A glutamate in a loop of the putative TonB box-like protein, the target here, stands out in this site: the starting antibody Fv approaches it with charged, polar and aromatic side chains. Structures and changes in binding are all computed; nothing is measured.

Target: MFYRHYKGNDYYVLGVVKQGVNPEKAKGYLSATHTETGHVQPVFLYENGFHANIDDSLILYIDTQGNYWLRPEEMFFEYVEVDGQSVRRFTPFNPRTMGGN

Starting Fv: VH: EVQLVESGPALVKPTQTLTLTCSFSGFSLNTSKVRLSWIRQPPGKALEWLALIFRYKGSDYITYSSSLKTRLTISKDTSKSQVVLTMTNMDPVDTATYYCARTYSEDSDDRGRLDLWGRGTLVTVSS VL: QPVLTQPPSASGTPGQRVTISCSGSSSNLGKWDASWYQQVPGTAPKLLIYGNNKRPSGVPDRFSGSKSATSASLAISGLQSEDEADYYCAARASSDGAYIVFGGGTKLTVL

Predicted complex (target, then binder):
């Protein structure tokens, strides 16, 4: 699902990362950077989702440069004050209707 | 008022340890939206980032310039609203204006922006 | 030996447009936003551009920024004599993004 950050950058959300890792269920992994701490950690790919050794609910997303990110779910969906206005930090969009003519 | 003020000695002898204090007001370091950095600038030369400290979920996170890591220590002073930088084994090439600077951002990918700078304090290292 | 590469100098006449380039790598500008600082001699640096292309309150709109891949650019349109200063690009660096790297600075002369 595509999202636009309030600064105008575009991202693709891959999903919510679930707590707990079973190595026998993992089909692969990717490395993602935690937005708040800067730590790079593995996110394991399961048949039906994403799992990691985490203690918070995290949104996994990718930027246009190919970097993977983990952001606290609460923070991803919150509203922020920008120039005296309350706006979404990330707003969903459809690139075919907003970017296409 | 949001302010940053650097303080410390104007003159240091070679091999001595430099201690700089950044006194801040009008904001708190208890949020990951705020980071505090030290930067230096030798006379007529470029800016060089030295160190940074921030807090996230009850833990402090600290990073140093890789080239100076063994000489630098950054800490928060328990007398509150101060950040302290120490730099060991000072040398004449370390003569510079030393700045503390703040990052405030709602977004992690521009938390390298230094939106508030102190006036700086010149430190001269000579005999 | 700054991590980000800028031209050491630039010049223009009043009213002209000047650009200052900043070249980095995948580990800094390829992952993290660019920022730009103006430093008038004898003063502390001042934030001019953040988030690649955003201006803080009080910065005139004749200052603009852009980023493409691992390079950033600062543009100054309608050049004025008070724009004579040193200009630095900066970005976070990879690993945990806690590093901040600066360009070597560009001295802008207004003729």

H: and L: mark the binder's heavy and light chains, each numbered sequentially; unprefixed residues belong to the target. The glutamate is E36. Around it, CDR-H2 rests against H34 and T37, acidic CDR-H3 residues pair with K7, R71 and R89, and CDR-L1 covers W69. Each mutant is compared with the working design, the best so far.

## Mutant 1

With Y to R at position L:99, in CDR-L3, the binder is predicted to bind about as strongly. Neither side chain holds a steady contact with the target, so the new charge probably has little to act on. The starting design stays.

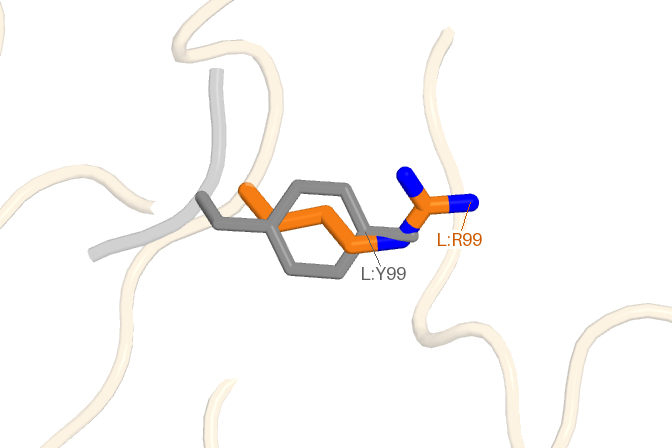
Y to R at L:99, with no target residue near enough to draw; close-ups show old side chains gray, new ones orange and target residues blue. Here and below, any dashes link polar atoms that lie close in one sampled model; only those that persist from model to model count as bonds in the text.

## Mutant 2

Predicted binding after R to Y at position H:111, in CDR-H3, is stronger. The arginine's salt bridge to E36 gives way to a hydrogen bond and close packing, while H:R35 takes up a salt bridge to E36. The glutamate may benefit from having both a charged partner and a ring beside it. This becomes the working design.

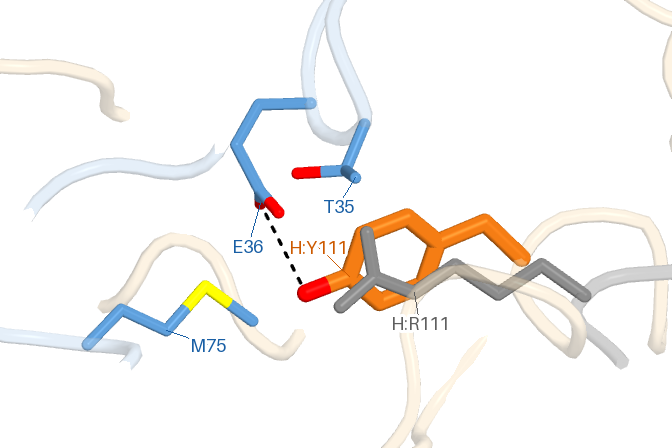
R to Y at H:111, beside T35, E36 and M75.

## Mutant 3

After Y to H at position H:111, W to Q at L:32 and S to I at L:94, the binder is expected to lose affinity. Histidine lets go of E36, glutamine gives up the tryptophan's CDR-L1 packing against T33, T35, G38 and W69, and isoleucine drops a hydrogen bond to the G38 backbone. The pose shifts, and no single mutation can be blamed.

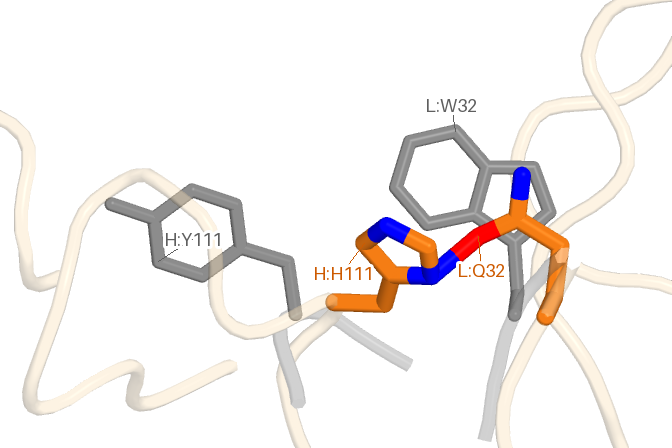
W to Q at L:32 and Y to H at H:111, with the old binder overlaid on the new pose.

## Mutant 4

The binder bearing Y to R at position L:99, now alongside H:Y111, is modelled to hold the target less well. The tyrosine only grazes E36 and T37; arginine finds no steady partner, and the pose moves. Since this mutation was neutral earlier, its effect appears to depend on context.

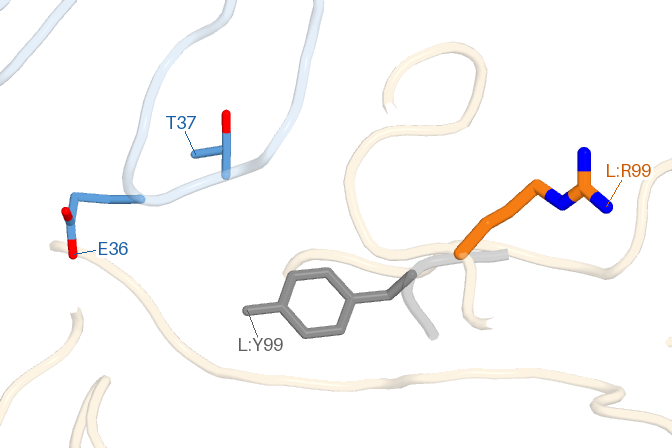
Y to R at L:99, near E36 and T37.

## Mutant 5

Together, K to D at position H:57, S to N at H:108 and S to R at L:94 are predicted to be very detrimental. The original residues salt-bridge D56, hydrogen-bond R71 and hydrogen-bond the G38 backbone, respectively. The mutant cannot be placed reliably, so its contacts are unknown. An aspartate facing D56 might be repelled, but that is untested alone.

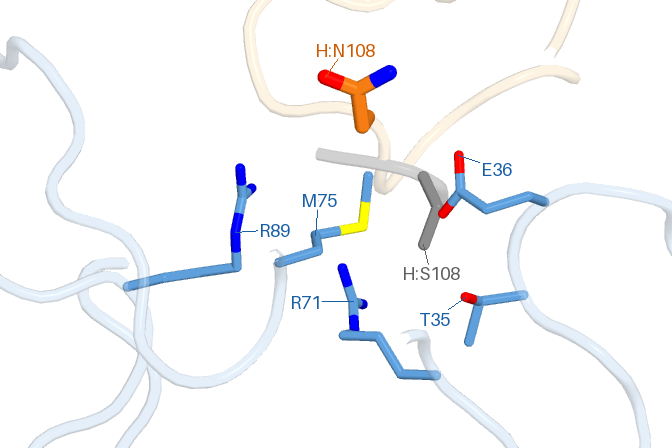
S to N at H:108, with T35, E36, R71, M75 and R89.

## Mutant 6

Combining R to F at position H:35, Y to W at H:56 and Y to H at H:111 gives a far lower computed affinity. In CDR-H1, phenylalanine cannot replace the arginine's bonds to the E36 side chain and backbone. In CDR-H2, tryptophan lies against E36 and P72 but loses H34, and the CDR-H3 histidine merely brushes E36. Stripping polar partners from the glutamate plausibly contributes.

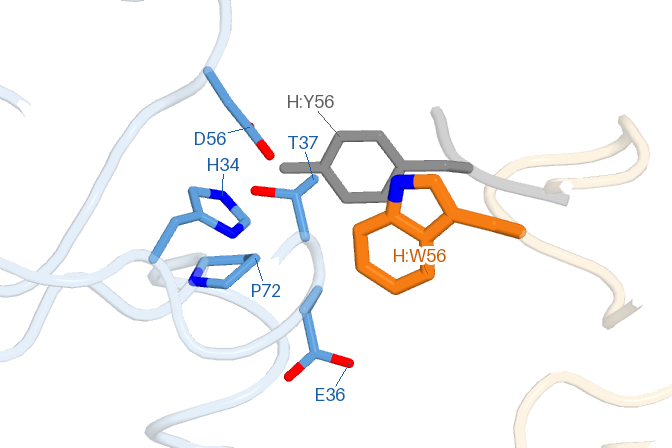
Y to W at H:56, among H34, E36, T37, D56 and P72.

## Mutant 7

If R to Y is introduced at position H:55, in CDR-H2, the binder is predicted to bind less strongly. Neither residue steadily contacts the target, but hydrogen bonds from H:Y56 to H34 and H:Y61 to H39 disappear. The arginine may help shape its loop.

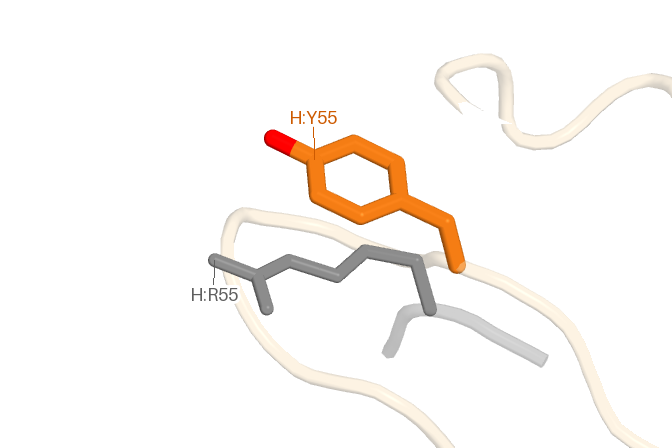
R to Y at H:55, with no target residue in range.

## Mutant 8

Modelled binding after Y to W at position H:111 is weaker. Tryptophan keeps neither the hydrogen bond nor the packing with E36. As histidine also loses its hold there, tyrosine's reach and hydroxyl seem to matter more than aromaticity alone.

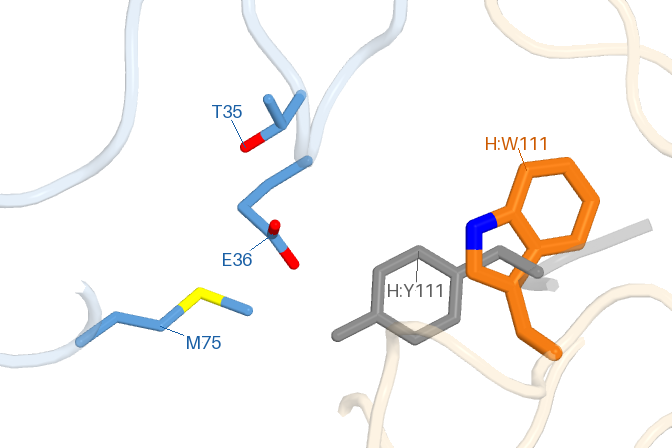
Y to W at H:111, beside T35, E36 and M75.

## Mutant 9

After R to F at position L:92, in CDR-L3, the binder is expected to gain affinity. The arginine's hydrogen bonds to the T35 and E36 backbone go, and phenylalanine makes no steady contact here. The pose shifts: H:Y56 settles against T37 and H:D109 against H5, while H:R35 loses its salt bridge. These contacts do not clearly explain the gain. The mutation is carried forward.

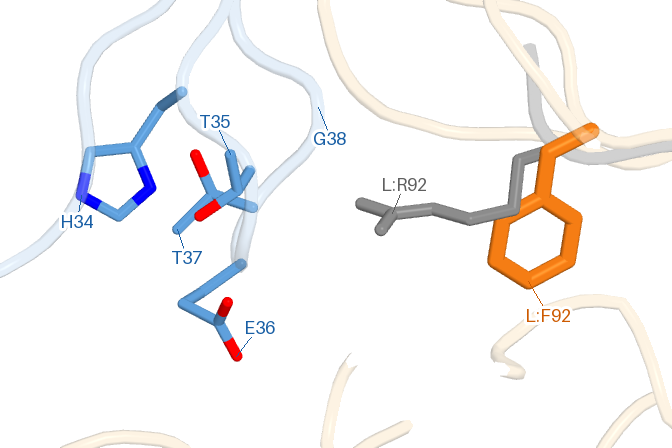
R to F at L:92, beside the stretch from H34 to G38.

## Mutant 10

The binder bearing K to S at position H:57, D to G at H:109 and Y to R at L:99 is predicted to hold the target better. Serine gives up the D56 salt bridge, glycine abandons contacts with H5, K7, R71 and R89, and L:99 still has no steady partner. Meanwhile H:S32 hydrogen-bonds E36 and H:K33 pairs with E78, though close to the like-charged R89. Glycine may let CDR-H3 relax, but the credit cannot be divided. All three enter the working design.

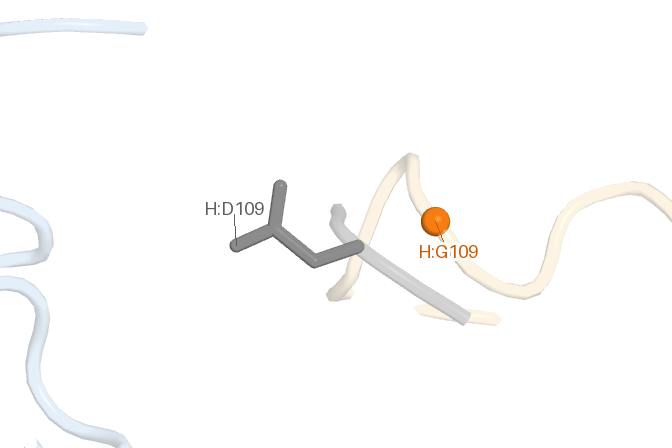
D to G at H:109, with the old binder overlaid on the new pose.

## Mutant 11

R to Y at position H:55, tried in this new background, is predicted to be detrimental. Again neither side chain engages the target steadily. This time L:W32 leaves G38 and L:F92 leaves T37, against which it now rests in the working design, suggesting another indirect effect.

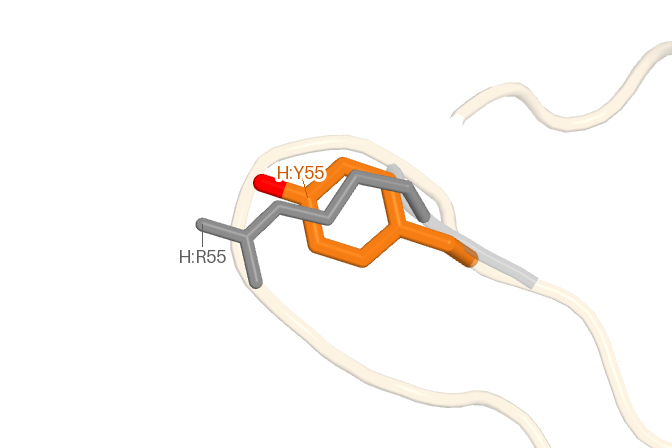
R to Y at H:55, with no target residue close enough to show.

## Mutant 12

With D to H at position L:96, in CDR-L3, computed affinity is lower. The aspartate just skims H39, whereas histidine has no lasting contact, and L:F92 comes away from T37. A disturbed loop is possible, though these small changes explain little.

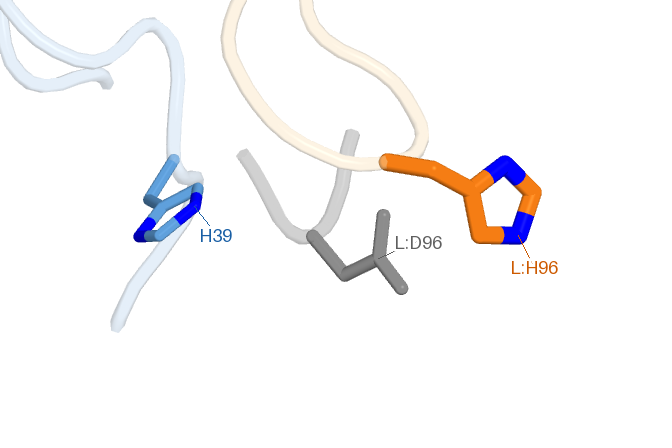
D to H at L:96, near H39.

## Mutant 13

If the binder takes A to Q at position L:98, also in CDR-L3, it is expected to bind less strongly. Alanine nestles against T37, their backbones hydrogen-bonded. Glutamine touches T37 and G38 but loses that bond, and H:R35 and H:S108 lose bonds to E36. The longer side chain probably prevents a close approach.

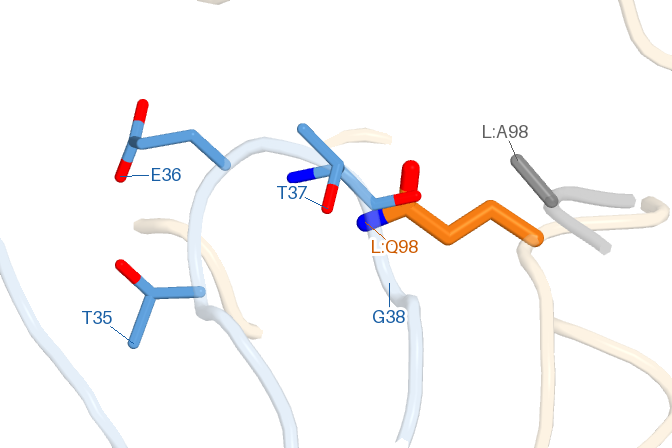
A to Q at L:98 beside T35 to G38, with the old binder overlaid on the new pose.

## Mutant 14

Predicted binding after R to Y at position H:35 is much weaker. Tyrosine keeps the hydrogen bond to the E36 backbone but cannot form the salt bridge, and H:S32 and H:K33 lose E36 and E78. New salt bridges from H:D107 to R71 and R89 do not compensate. This suggests a need for positive charge here, consistent with the earlier phenylalanine.

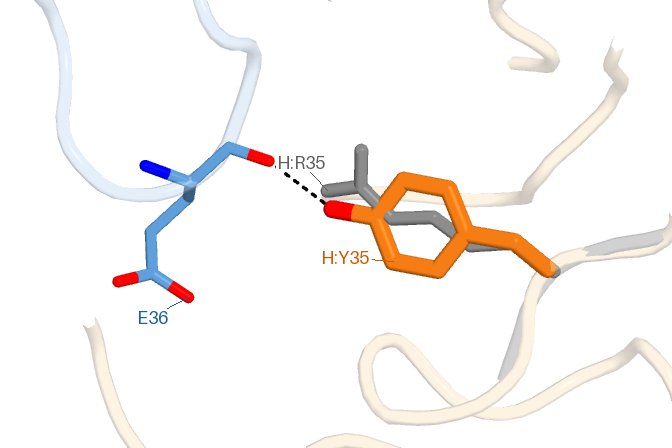
R to Y at H:35 beside E36, with the old binder overlaid on the new pose.

## Mutant 15

After D to Y at position H:107, S to Y at H:108 and G to V at L:97, the binder shows a large predicted loss of affinity. The salt bridge from H:D107 to K7 and the hydrogen bonds from H:S108 to E36 and R71 vanish. In a shifted pose, the tyrosines lie against E78 to E81 and against E74 and M75, while valine grazes H39. Added bulk may displace CDR-H3, though no mutation is isolated.

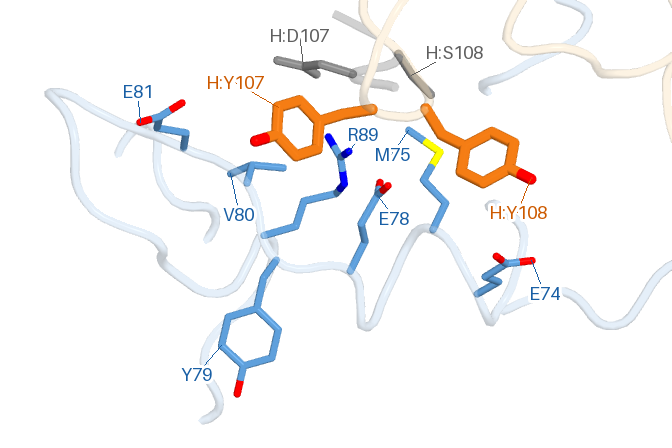
D to Y at H:107 and S to Y at H:108, with E74, M75, E78 to E81 and R89, overlaid old and new.

## What the target asks for

Mutant 10 is the best design, with a confidently modelled interface and far stronger predicted binding than the start. It carries H:S57, H:G109, H:Y111, L:F92 and L:R99.

Final Fv: VH: EVQLVESGPALVKPTQTLTLTCSFSGFSLNTSKVRLSWIRQPPGKALEWLALIFRYSGSDYITYSSSLKTRLTISKDTSKSQVVLTMTNMDPVDTATYYCARTYSEDSGDYGRLDLWGRGTLVTVSS VL: QPVLTQPPSASGTPGQRVTISCSGSSSNLGKWDASWYQQVPGTAPKLLIYGNNKRPSGVPDRFSGSKSATSASLAISGLQSEDEADYYCAAFASSDGARIVFGGGTKLTVL

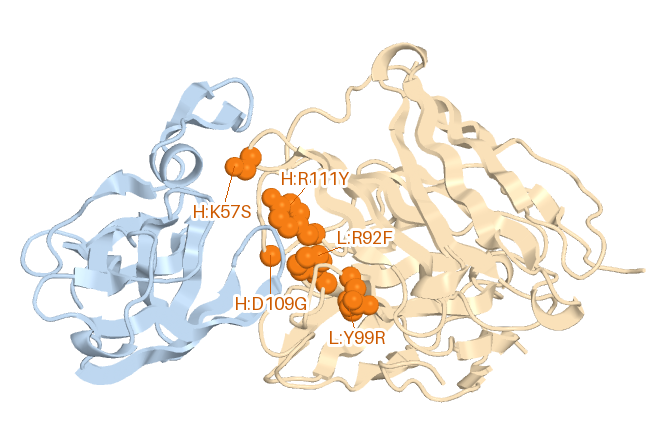
The final complex, target pale blue and binder pale orange, with side chains that differ from the start as orange spheres.

The predictions favor surrounding E36 with a positive charge at H:35, tyrosine at H:111 and small hydroxyl side chains at H:32 and H:108. Along the neighboring stretch from T33 to G38, they favor aromatics at H:56, L:32 and L:92, and a small residue at L:98 that lets the backbones meet. The acidic H:E106 and H:D107 pair with R89 and K7, though neither is tested alone.

More salt bridges are not automatically favored, since those at H:57 and H:109 prove dispensable in combination. The predictions argue against aromatics at H:35, other rings at H:111, bulk at the tip of CDR-H3 or at L:98, and casual replacement of H:R55 or L:D96, which seem to matter despite making little or no contact.